# Supplementary Note: Side-chain replacements in an antibody Fv directed at ribosomal protein uL24

The target was the large ribosomal subunit protein uL24 from Candidatus Niyogibacteria.

Target sequence: MAHIIKKNDSVKILSGKNRGSVGKVLRILSKEGKVVVEGVNIIKKHRRPRRQGEKGQVVQMPSPVHFSNVMLVCPSCSKPNRVKIILDPKGRKSRVCRRCLAGIS

Starting antibody, the first template, with each chain numbered sequentially from its first residue: VH: QVQLVQSGAEVKKTGSSVKVSCKASGYTFNKHAIHWVRQAPGQALEWMGHFIIAYGSPKYNDKFKGRVTLTVDRSMSTAYMELSSLRSEDTAMYYCKTNVNSLEYWGQGTMVTVSS VL: DIVMTQSPDSLAVSLGERATINCKSSQSLYDSDIESDLLTWYQQKPGQPPKLLIYWASKRKSGVPDRFSGSGSGTDFTLTISSLQAEDVAVYYCQNDDPNSITFGQGTKVEIK

In silico complex, binder last:
Amino acid sequence: MAHIIKKNDSVKILSGKNRGSVGKVLRILSKEGKVVVEGVNIIKKHRRPRRQGEKGQVVQMPSPVHFSNVMLVCPSCSKPNRVKIILDPKGRKSRVCRRCLAGIS
Amino acid sequence: QVQLVQSGAEVKKTGSSVKVSCKASGYTFNKHAIHWVRQAPGQALEWMGHFIIAYGSPKYNDKFKGRVTLTVDRSMSTAYMELSSLRSEDTAMYYCKTNVNSLEYWGQGTMVTVSS
Amino acid sequence: DIVMTQSPDSLAVSLGERATINCKSSQSLYDSDIESDLLTWYQQKPGQPPKLLIYWASKRKSGVPDRFSGSGSGTDFTLTISSLQAEDVAVYYCQNDDPNSITFGQGTKVEIK
Repeated sequence: MAHIIKKNDSVKILSGKNRGSVGKVLRILSKEGKVVVEGVNIIKKHRRPRRQGEKGQVVQMPSPVHFSNVMLVCPSCSKPNRVKIILDPKGRKSRVCRRCLAGIS
Repeated sequence: QVQLVQSGAEVKKTGSSVKVSCKASGYTFNKHAIHWVRQAPGQALEWMGHFIIAYGSPKYNDKFKGRVTLTVDRSMSTAYMELSSLRSEDTAMYYCKTNVNSLEYWGQGTMVTVSS
Repeated sequence: DIVMTQSPDSLAVSLGERATINCKSSQSLYDSDIESDLLTWYQQKPGQPPKLLIYWASKRKSGVPDRFSGSGSGTDFTLTISSLQAEDVAVYYCQNDDPNSITFGQGTKVEIK
């Protein structure tokens, strides 16, 4: 499941303070087994000044969430699901929604 | 918009086969599955199977497995249901249906009448 | 396969009165990922394909009149027409909405008394 999440997928958060929230995957952190999801797990981060004399900035940024805590939301039916990996006719791996059976690119 | 248009009514003898077509328009045919459902006169709806077009594979209701063949023609955006070894109890209205963007669409139905 | 059993088989109701249709599944229809019961209600008039009324047991499809409501959970479900209108004369079906093993109830015919 987690290995098939891609950048720009919509995902539902499965646990923690953001449980039930849906957001877009902004970044995949494969070596950590995590994803960054828009609007989820927001933290305040101080950005260092770019040159001497400038003040630093406080920005709000989503912090990573583990793959096990997200579930793909099908773009065709808007239902969360544990998609199926299949081989298309050319032998490439494809994702198929278990609810509406649409292909997910 | 999204439309499923089925082939016309058929009158068949027992022991023969019928092939019903379902032409899709108004959406990306290859991205969505087609389901086939039938209804004998005065009887309940009965699911026959589906074809996952993205995967290229059918799945059948076990009741019909062996007599039903589901295929598609991607270039014509058309799905087909073939039912072989027809019996009088196969007399029914046959429907195709799909789901696109959380909405459900049905074909108009194809009446198949089986007589001896 | 999940067997869907409706009751009654037919129902005669006076105009403006409440019609109640029950549906029981042989197994729970609850889906933990969706957090909803995967049960659909259809209305079907003669010569027409089924028309979706209610999905996920209780959610009314856009454009369906407020007099139609769905309730229940797990294995026991109800379709209610709060004030029957003449155009509501039809056969009603419940459906297990598993796309790999779709099953329907036997139908309930609703008529004007």

All structures were modelled, and each reported change in binding reflects how a structure prediction model rated that mutant's interface; nothing was measured.

## The tip of CDR-H2 and the CDR-L1 loop

The first mutant carried heavy Gly56Leu, in CDR-H2. Gly56, which has no side chain beyond hydrogen, had no lasting contact with the target. The predicted effect was neutral, so the template was unchanged. Leu56 rested against target Pro89, and heavy Ile52 gained a contact with target Val96. These additions were nonpolar and looked reasonable, and the contacts did not explain why they brought no benefit.

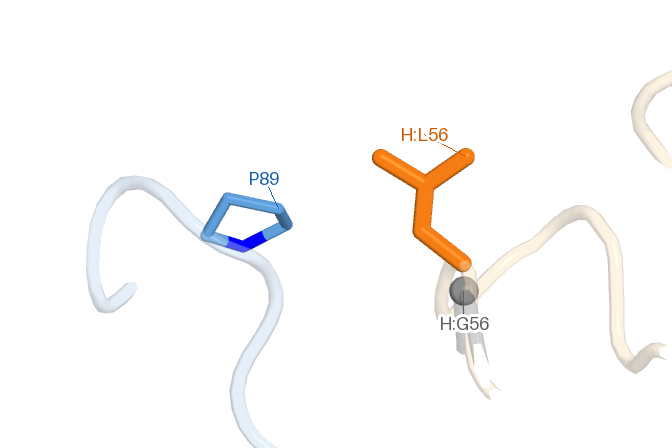
Heavy Gly56Leu near target Pro89, with the old side chain in gray, the new one in orange and the target residue in blue. Only one of the repeated predictions is pictured each time, with dashes for its possible hydrogen bonds; the text follows the consensus of the predictions, so the two can differ.

The next mutant carried light Asp33Trp, in CDR-L1. Asp33 formed a salt bridge with target Arg82 and also lay against target Met71. The mutant ranked worse in the predictions, and the template stood. Trp33 could not be placed with confidence. The likely reason was charge: tryptophan is large and neutral, and could not replace the salt bridge to arginine.

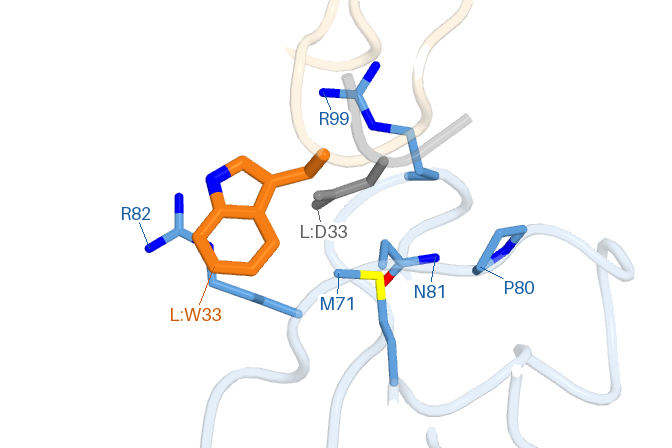
Light Asp33Trp, with target Met71, Pro80, Asn81, Arg82 and Arg99 drawn.

## The heavy-chain center and the CDR-L3 loop

Heavy Ala33Lys/Ile52Lys altered CDR-H1 and CDR-H2 together. Both original residues made nonpolar contact with target Leu101. The double mutant was expected to be a weaker binder and was not carried forward. Neither lysine settled into a reliable position. Long, charged side chains probably suited the surroundings of a leucine poorly, although the pair could not show which lysine mattered more.

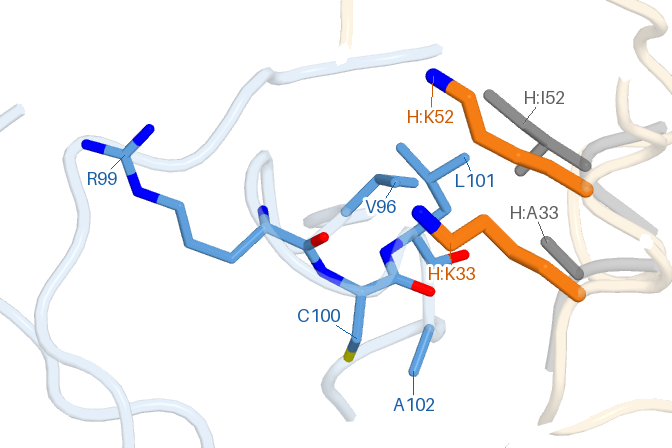
Heavy Ala33Lys/Ile52Lys laid onto the earlier design's pose, with target Val96, Arg99, Cys100, Leu101 and Ala102 drawn.

Light Asp97Phe, in CDR-L3, replaced an acidic residue that had no consistent partner on the target. The modelled interaction got weaker, and the template kept Asp97. The position of Phe97 was uncertain. Because target Lys79 and Arg99 were nearby, loss of a negative charge may have cost something even without a settled salt bridge.

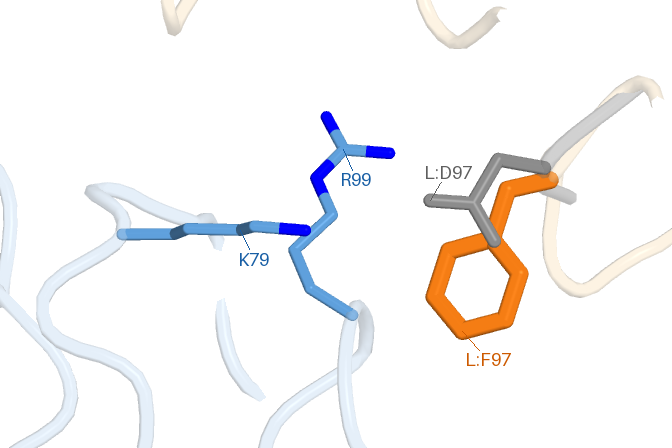
Light Asp97Phe laid onto the earlier design's pose, with target Lys79 and Arg99 drawn.

Heavy His35Tyr, in CDR-H1, changed a residue that made only slight contact with target Leu101. The predicted effect was negative, and His35 stayed in the template. Tyr35 had no dependable placement. Tyrosine is the bulkier side chain and may have been harder to accommodate, but so slight an original contact explained little.

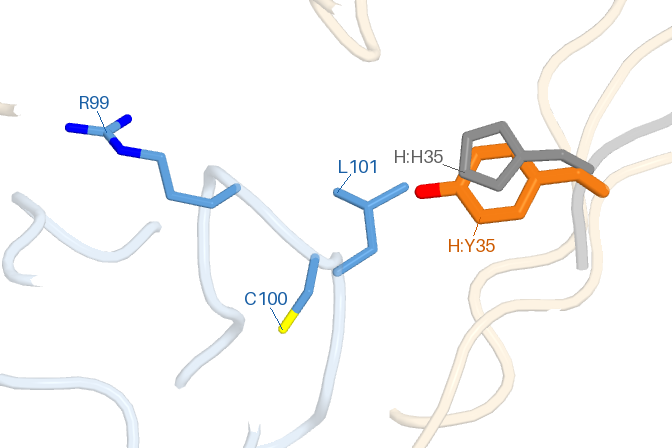
Heavy His35Tyr, with target Arg99, Cys100 and Leu101 drawn.

Light Pro99Glu/Asn100Arg changed two neighbors in CDR-L3. Pro99 sat against target Arg99 and Leu101, while Asn100 only grazed Leu101. The pair was predicted to weaken binding, so the template was kept. Neither new side chain was confidently positioned. The exchange put charge where a compact nonpolar ring had met leucine, a plausible cause, though the two effects could not be separated.

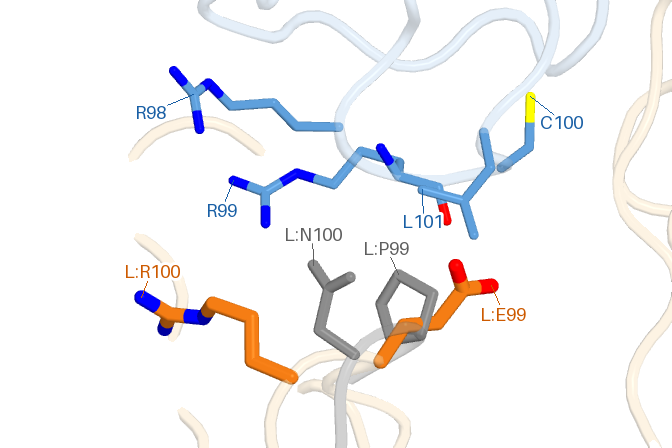
Light Pro99Glu/Asn100Arg laid onto the earlier design's pose, with target Arg98, Arg99, Cys100 and Leu101 drawn.

## CDR-H2 position 55 and the CDR-L3 loop

Heavy Tyr55Leu was a single replacement in CDR-H2, where Tyr55 lay against target Ile86. The mutant ranked better in the predictions and became the new template. Leu55 kept the contact with Ile86 and added one with target Val96. An aliphatic side chain probably matched these aliphatic neighbors better than a ring bearing a polar hydroxyl.

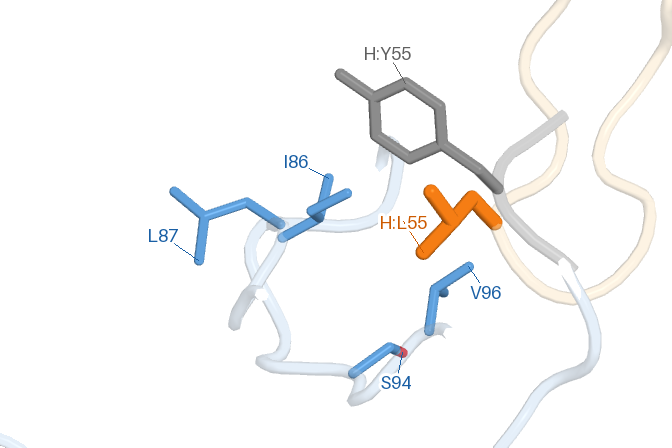
Heavy Tyr55Leu, with target Ile86, Leu87, Ser94 and Val96 drawn.

Light Asp97Arg returned to the acidic CDR-L3 residue, which still lacked a steady target contact. The modelled interaction became much weaker, and the template was unchanged. Arg97 had no confident placement. Reversing the charge beside a target surface rich in lysine and arginine would be expected to cause repulsion.

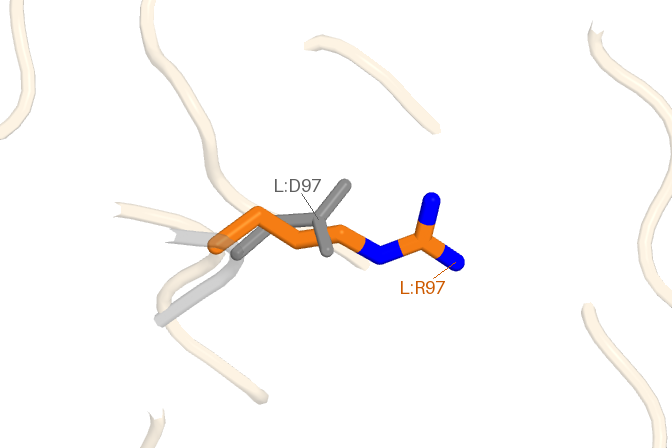
Light Asp97Arg laid onto the earlier design's pose, with no target residue close enough to be drawn.

Light Pro99Ala tested the neighboring proline alone. Pro99 was in contact with target Arg99 and Leu101. The mutant was expected to be a weaker binder, so Pro99 remained. The model did not place Ala99 reliably. Alanine is also nonpolar but smaller, which suggested that the proline's bulk was useful here.

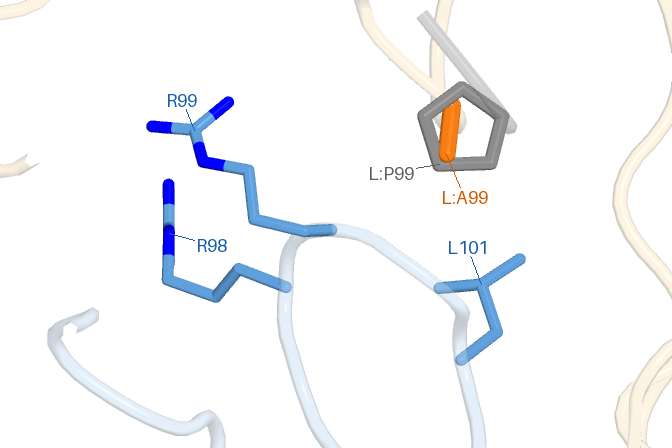
Light Pro99Ala, with target Arg98, Arg99 and Leu101 drawn.

## Paired positions in the heavy and light chains

Heavy Ile52Val/light Leu38Phe joined a CDR-H2 change with one in CDR-L1. Ile52 touched target Leu101, and Leu38 touched target Arg99. Predicted binding was about the same, and the template was not replaced. Val52 and Phe38 met the same target residues as their predecessors, while light Asp31 lost its salt bridge with target Arg99. The preserved nonpolar character may account for the small net change, but opposing effects could also have canceled.

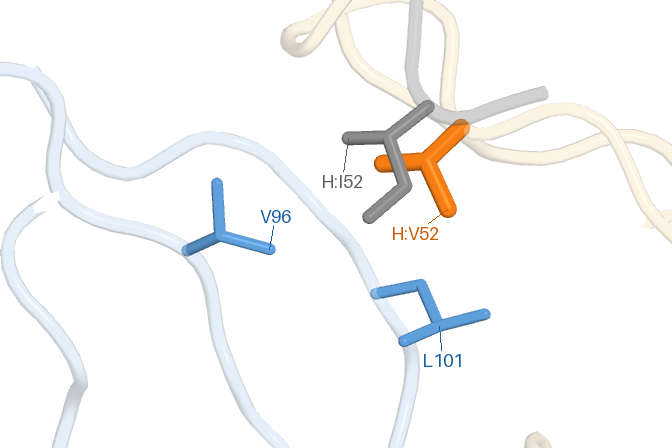
Heavy Ile52Val from the double mutant, with target Val96 and Leu101 drawn.

Heavy Ala54Gly/light Asn100Pro followed. Ala54, in CDR-H2, made slight contact with target Ser94 and Gly103; Asn100, in CDR-L3, made slight contact with target Leu101. The double mutant ranked far worse in the predictions, and neither change was kept. Both new residues lacked a confident position. Glycine removed the small side chain and proline restricted the backbone, so either could have contributed.

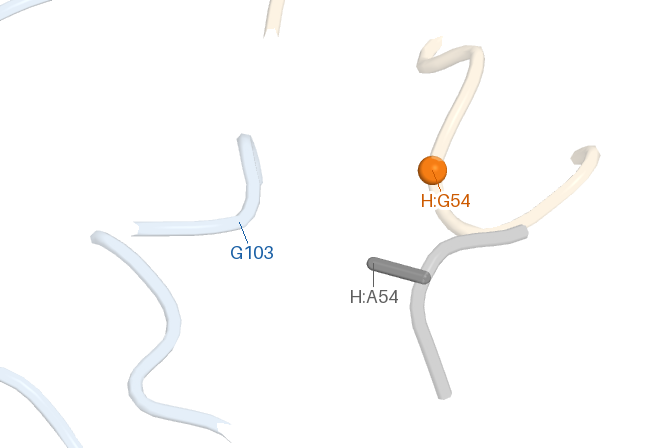
Heavy Ala54Gly from the double mutant, with target Gly103 drawn.

Heavy Ala54Val/Asn99Glu combined CDR-H2 with CDR-H3. Ala54 again made only slight contact with target Ser94 and Gly103, and Asn99 had no steady partner. The pair was predicted to strengthen binding and became the template. Val54 made a firmer contact with Gly103, Glu99 lightly met target Cys77 and Cys100, and light Ile34 gained target Pro80. Valine's extra nonpolar bulk may have helped, but the gain belonged to the pair.

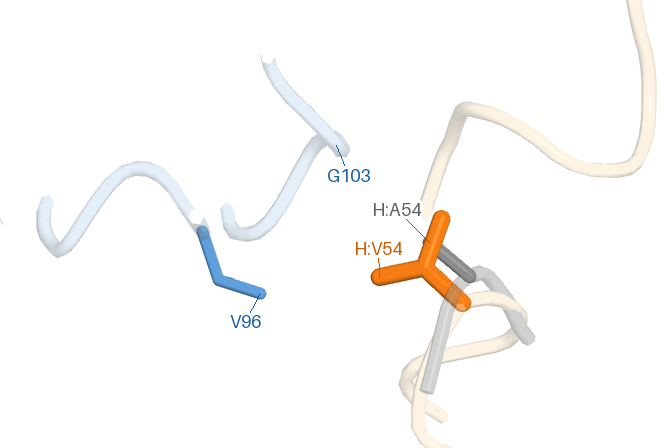
Heavy Ala54Val from the double mutant, with target Val96 and Gly103 drawn.

Heavy Leu55Val/light Ile34Phe came next. Leu55 contacted target Ile86 and Val96; Ile34, in CDR-L1, contacted target Lys79, Pro80 and Arg99. The modelled interaction got stronger, and both replacements entered the template. Val55 met Ile86 and target Asp88, while Phe34 kept Ile34's contacts and added target Asn81. Nearby salt bridges rearranged: light Asp31 moved from Arg99 to target Arg98, light Asp33 gained one with Arg98, and light Asp97 exchanged Lys79 for Arg99. Phenylalanine's larger aromatic surface offered a plausible reason, but the pair left the credit shared.

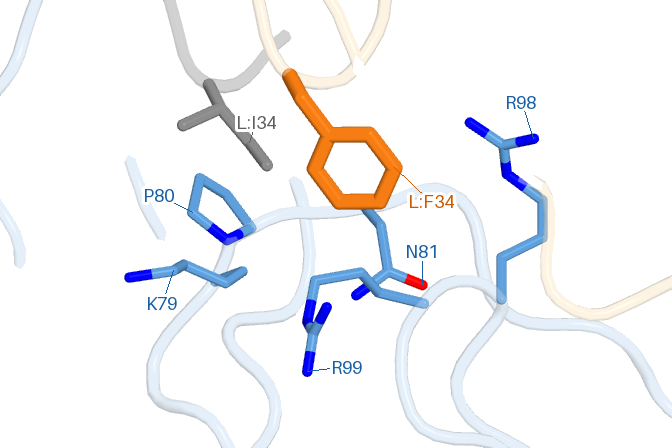
Light Ile34Phe from the double mutant, with target Lys79, Pro80, Asn81, Arg98 and Arg99 drawn.

## The heavy-chain center, the CDR-H2 tip and the light-chain loops

Heavy Ala33Met/Ile52Leu revisited the central pair with nonpolar side chains. Ala33 touched target Leu101, and Ile52 touched both Val96 and Leu101. The mutant was predicted to bind much more weakly, and the template kept both original residues. Neither Met33 nor Leu52 was placed with confidence. Methionine is much larger than alanine, so crowding was a reasonable suspicion, though the result did not separate the two positions.

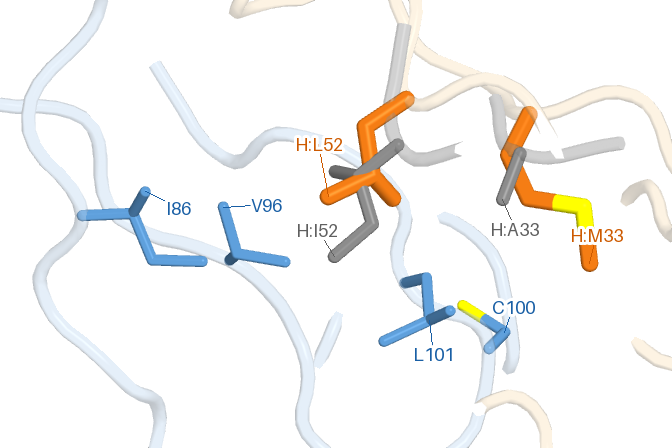
Heavy Ala33Met/Ile52Leu, with target Ile86, Val96, Cys100 and Leu101 drawn.

Heavy Gly56Leu was then tried again, now beside Val54 and Val55. Gly56 still had no lasting target contact. This time the mutant was expected to be a stronger binder, and it became the template. Leu56 again met target Pro89, and Val55 gained target Leu87. The added nonpolar surface seemed to be of use in this setting, yet the contacts did not fully explain why the same replacement had been neutral earlier.

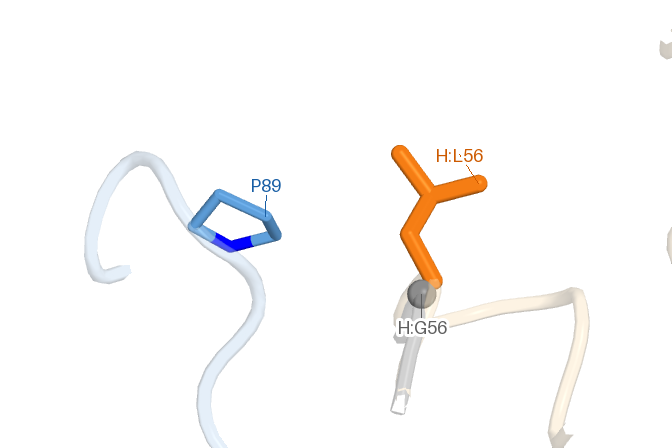
Heavy Gly56Leu in the later template, with target Pro89 drawn.

Heavy Val55Arg/light Phe34Ile changed two residues with broad contacts. Val55 met target Ile86, Leu87 and Asp88; Phe34 met Lys79, Pro80, Asn81 and Arg99. The predicted effect was strongly negative, and the template was retained. Arg55 kept only Ile86, and Ile34 lost Asn81. Heavy Ile52 lost Val96, and light Asp33 lost its side-chain hydrogen bond to the backbone of Arg82. New light-chain links to target Lys12 and a salt bridge between Asp31 and Arg99 did not compensate. A long charged residue probably fitted the largely aliphatic patch at position 55 poorly, but the share due to Ile34 was unknown.

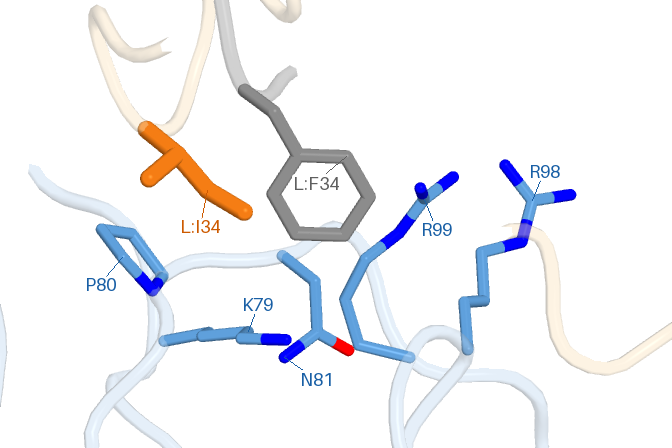
Light Phe34Ile from the double mutant, with target Lys79, Pro80, Asn81, Arg98 and Arg99 drawn.

Light Tyr55Leu/Asn100Gln paired a framework position with CDR-L3. Tyr55 made slight contact with target Lys79, and Asn100 had no steady contact. The mutant ranked about level with the template in the predictions and did not replace it. Leu55 lost the slight contact, and Gln100 gained one with target Leu101. Light Glu35 formed a salt bridge with target Lys12, while Asp33 lost its hydrogen bond to the Arg82 backbone. These modest exchanges may simply have balanced.

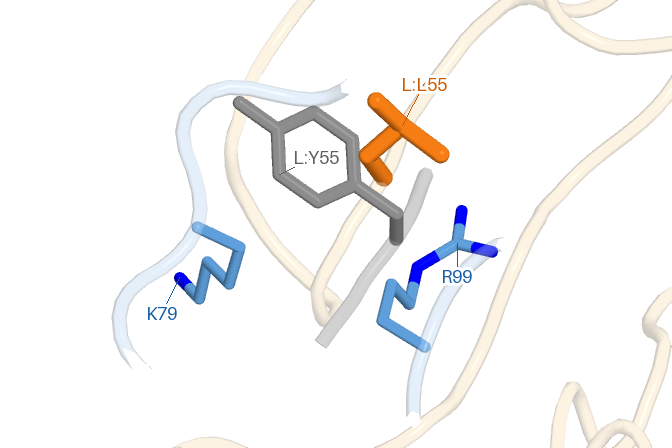
Light Tyr55Leu from the double mutant, with target Lys79 and Arg99 drawn.

The best design overall was therefore the heavy Gly56Leu mutant from the later template. It carried heavy Ala54Val, Tyr55Val, Gly56Leu and Asn99Glu, with light Ile34Phe. It was predicted to bind far better than the starting antibody, with moderate confidence in the modelled interface.

Final antibody sequence: VH: QVQLVQSGAEVKKTGSSVKVSCKASGYTFNKHAIHWVRQAPGQALEWMGHFIIVVLSPKYNDKFKGRVTLTVDRSMSTAYMELSSLRSEDTAMYYCKTEVNSLEYWGQGTMVTVSS VL: DIVMTQSPDSLAVSLGERATINCKSSQSLYDSDFESDLLTWYQQKPGQPPKLLIYWASKRKSGVPDRFSGSGSGTDFTLTISSLQAEDVAVYYCQNDDPNSITFGQGTKVEIK

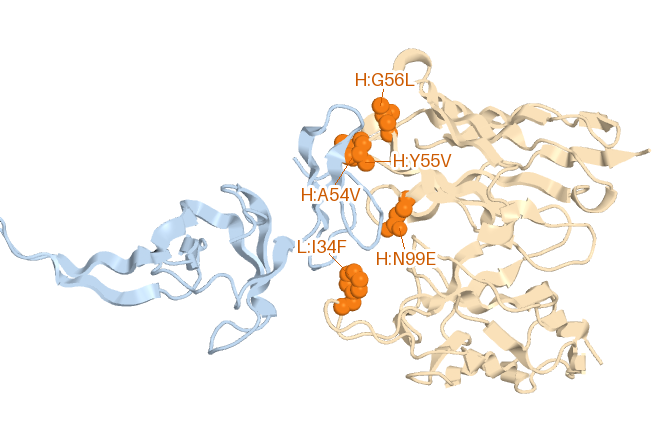
The whole final complex, with the target in pale blue, the antibody in pale orange and the side chains that differ from the start as orange spheres.

## What this target wanted from a binder

The predictions favored a nonpolar heavy-chain surface against target Ile86, Leu87, Pro89, Val96 and Leu101. At heavy position 55, leucine improved on tyrosine by itself; valine followed in a favorable pair, and arginine appeared in a strongly unfavorable one. Leucine at position 56 helped only in the later setting. Valine at position 54 was promising, but was tested only alongside Glu99, which in the final model formed a salt bridge with target Arg99.

At the center, the predictions favored keeping heavy Ala33 and Ile52. Paired changes to lysine, or to methionine and leucine, ranked worse, whereas valine at position 52 was tolerated in a neutral pair. His35 was also best left in place.

The light chain faced a basic surface formed by Lys79, Arg82, Arg98 and Arg99. Acidic residues suited it: replacing Asp33 with tryptophan, or Asp97 with phenylalanine or especially arginine, weakened predicted binding. Pro99 was preferred over alanine, and glutamate there fared poorly within a pair. Phenylalanine at position 34 looked favorable, though it was never isolated.

The main things to avoid were positive charge at light position 97, loss of the acid at light position 33 and, with less certainty, charged or larger side chains at the heavy-chain center.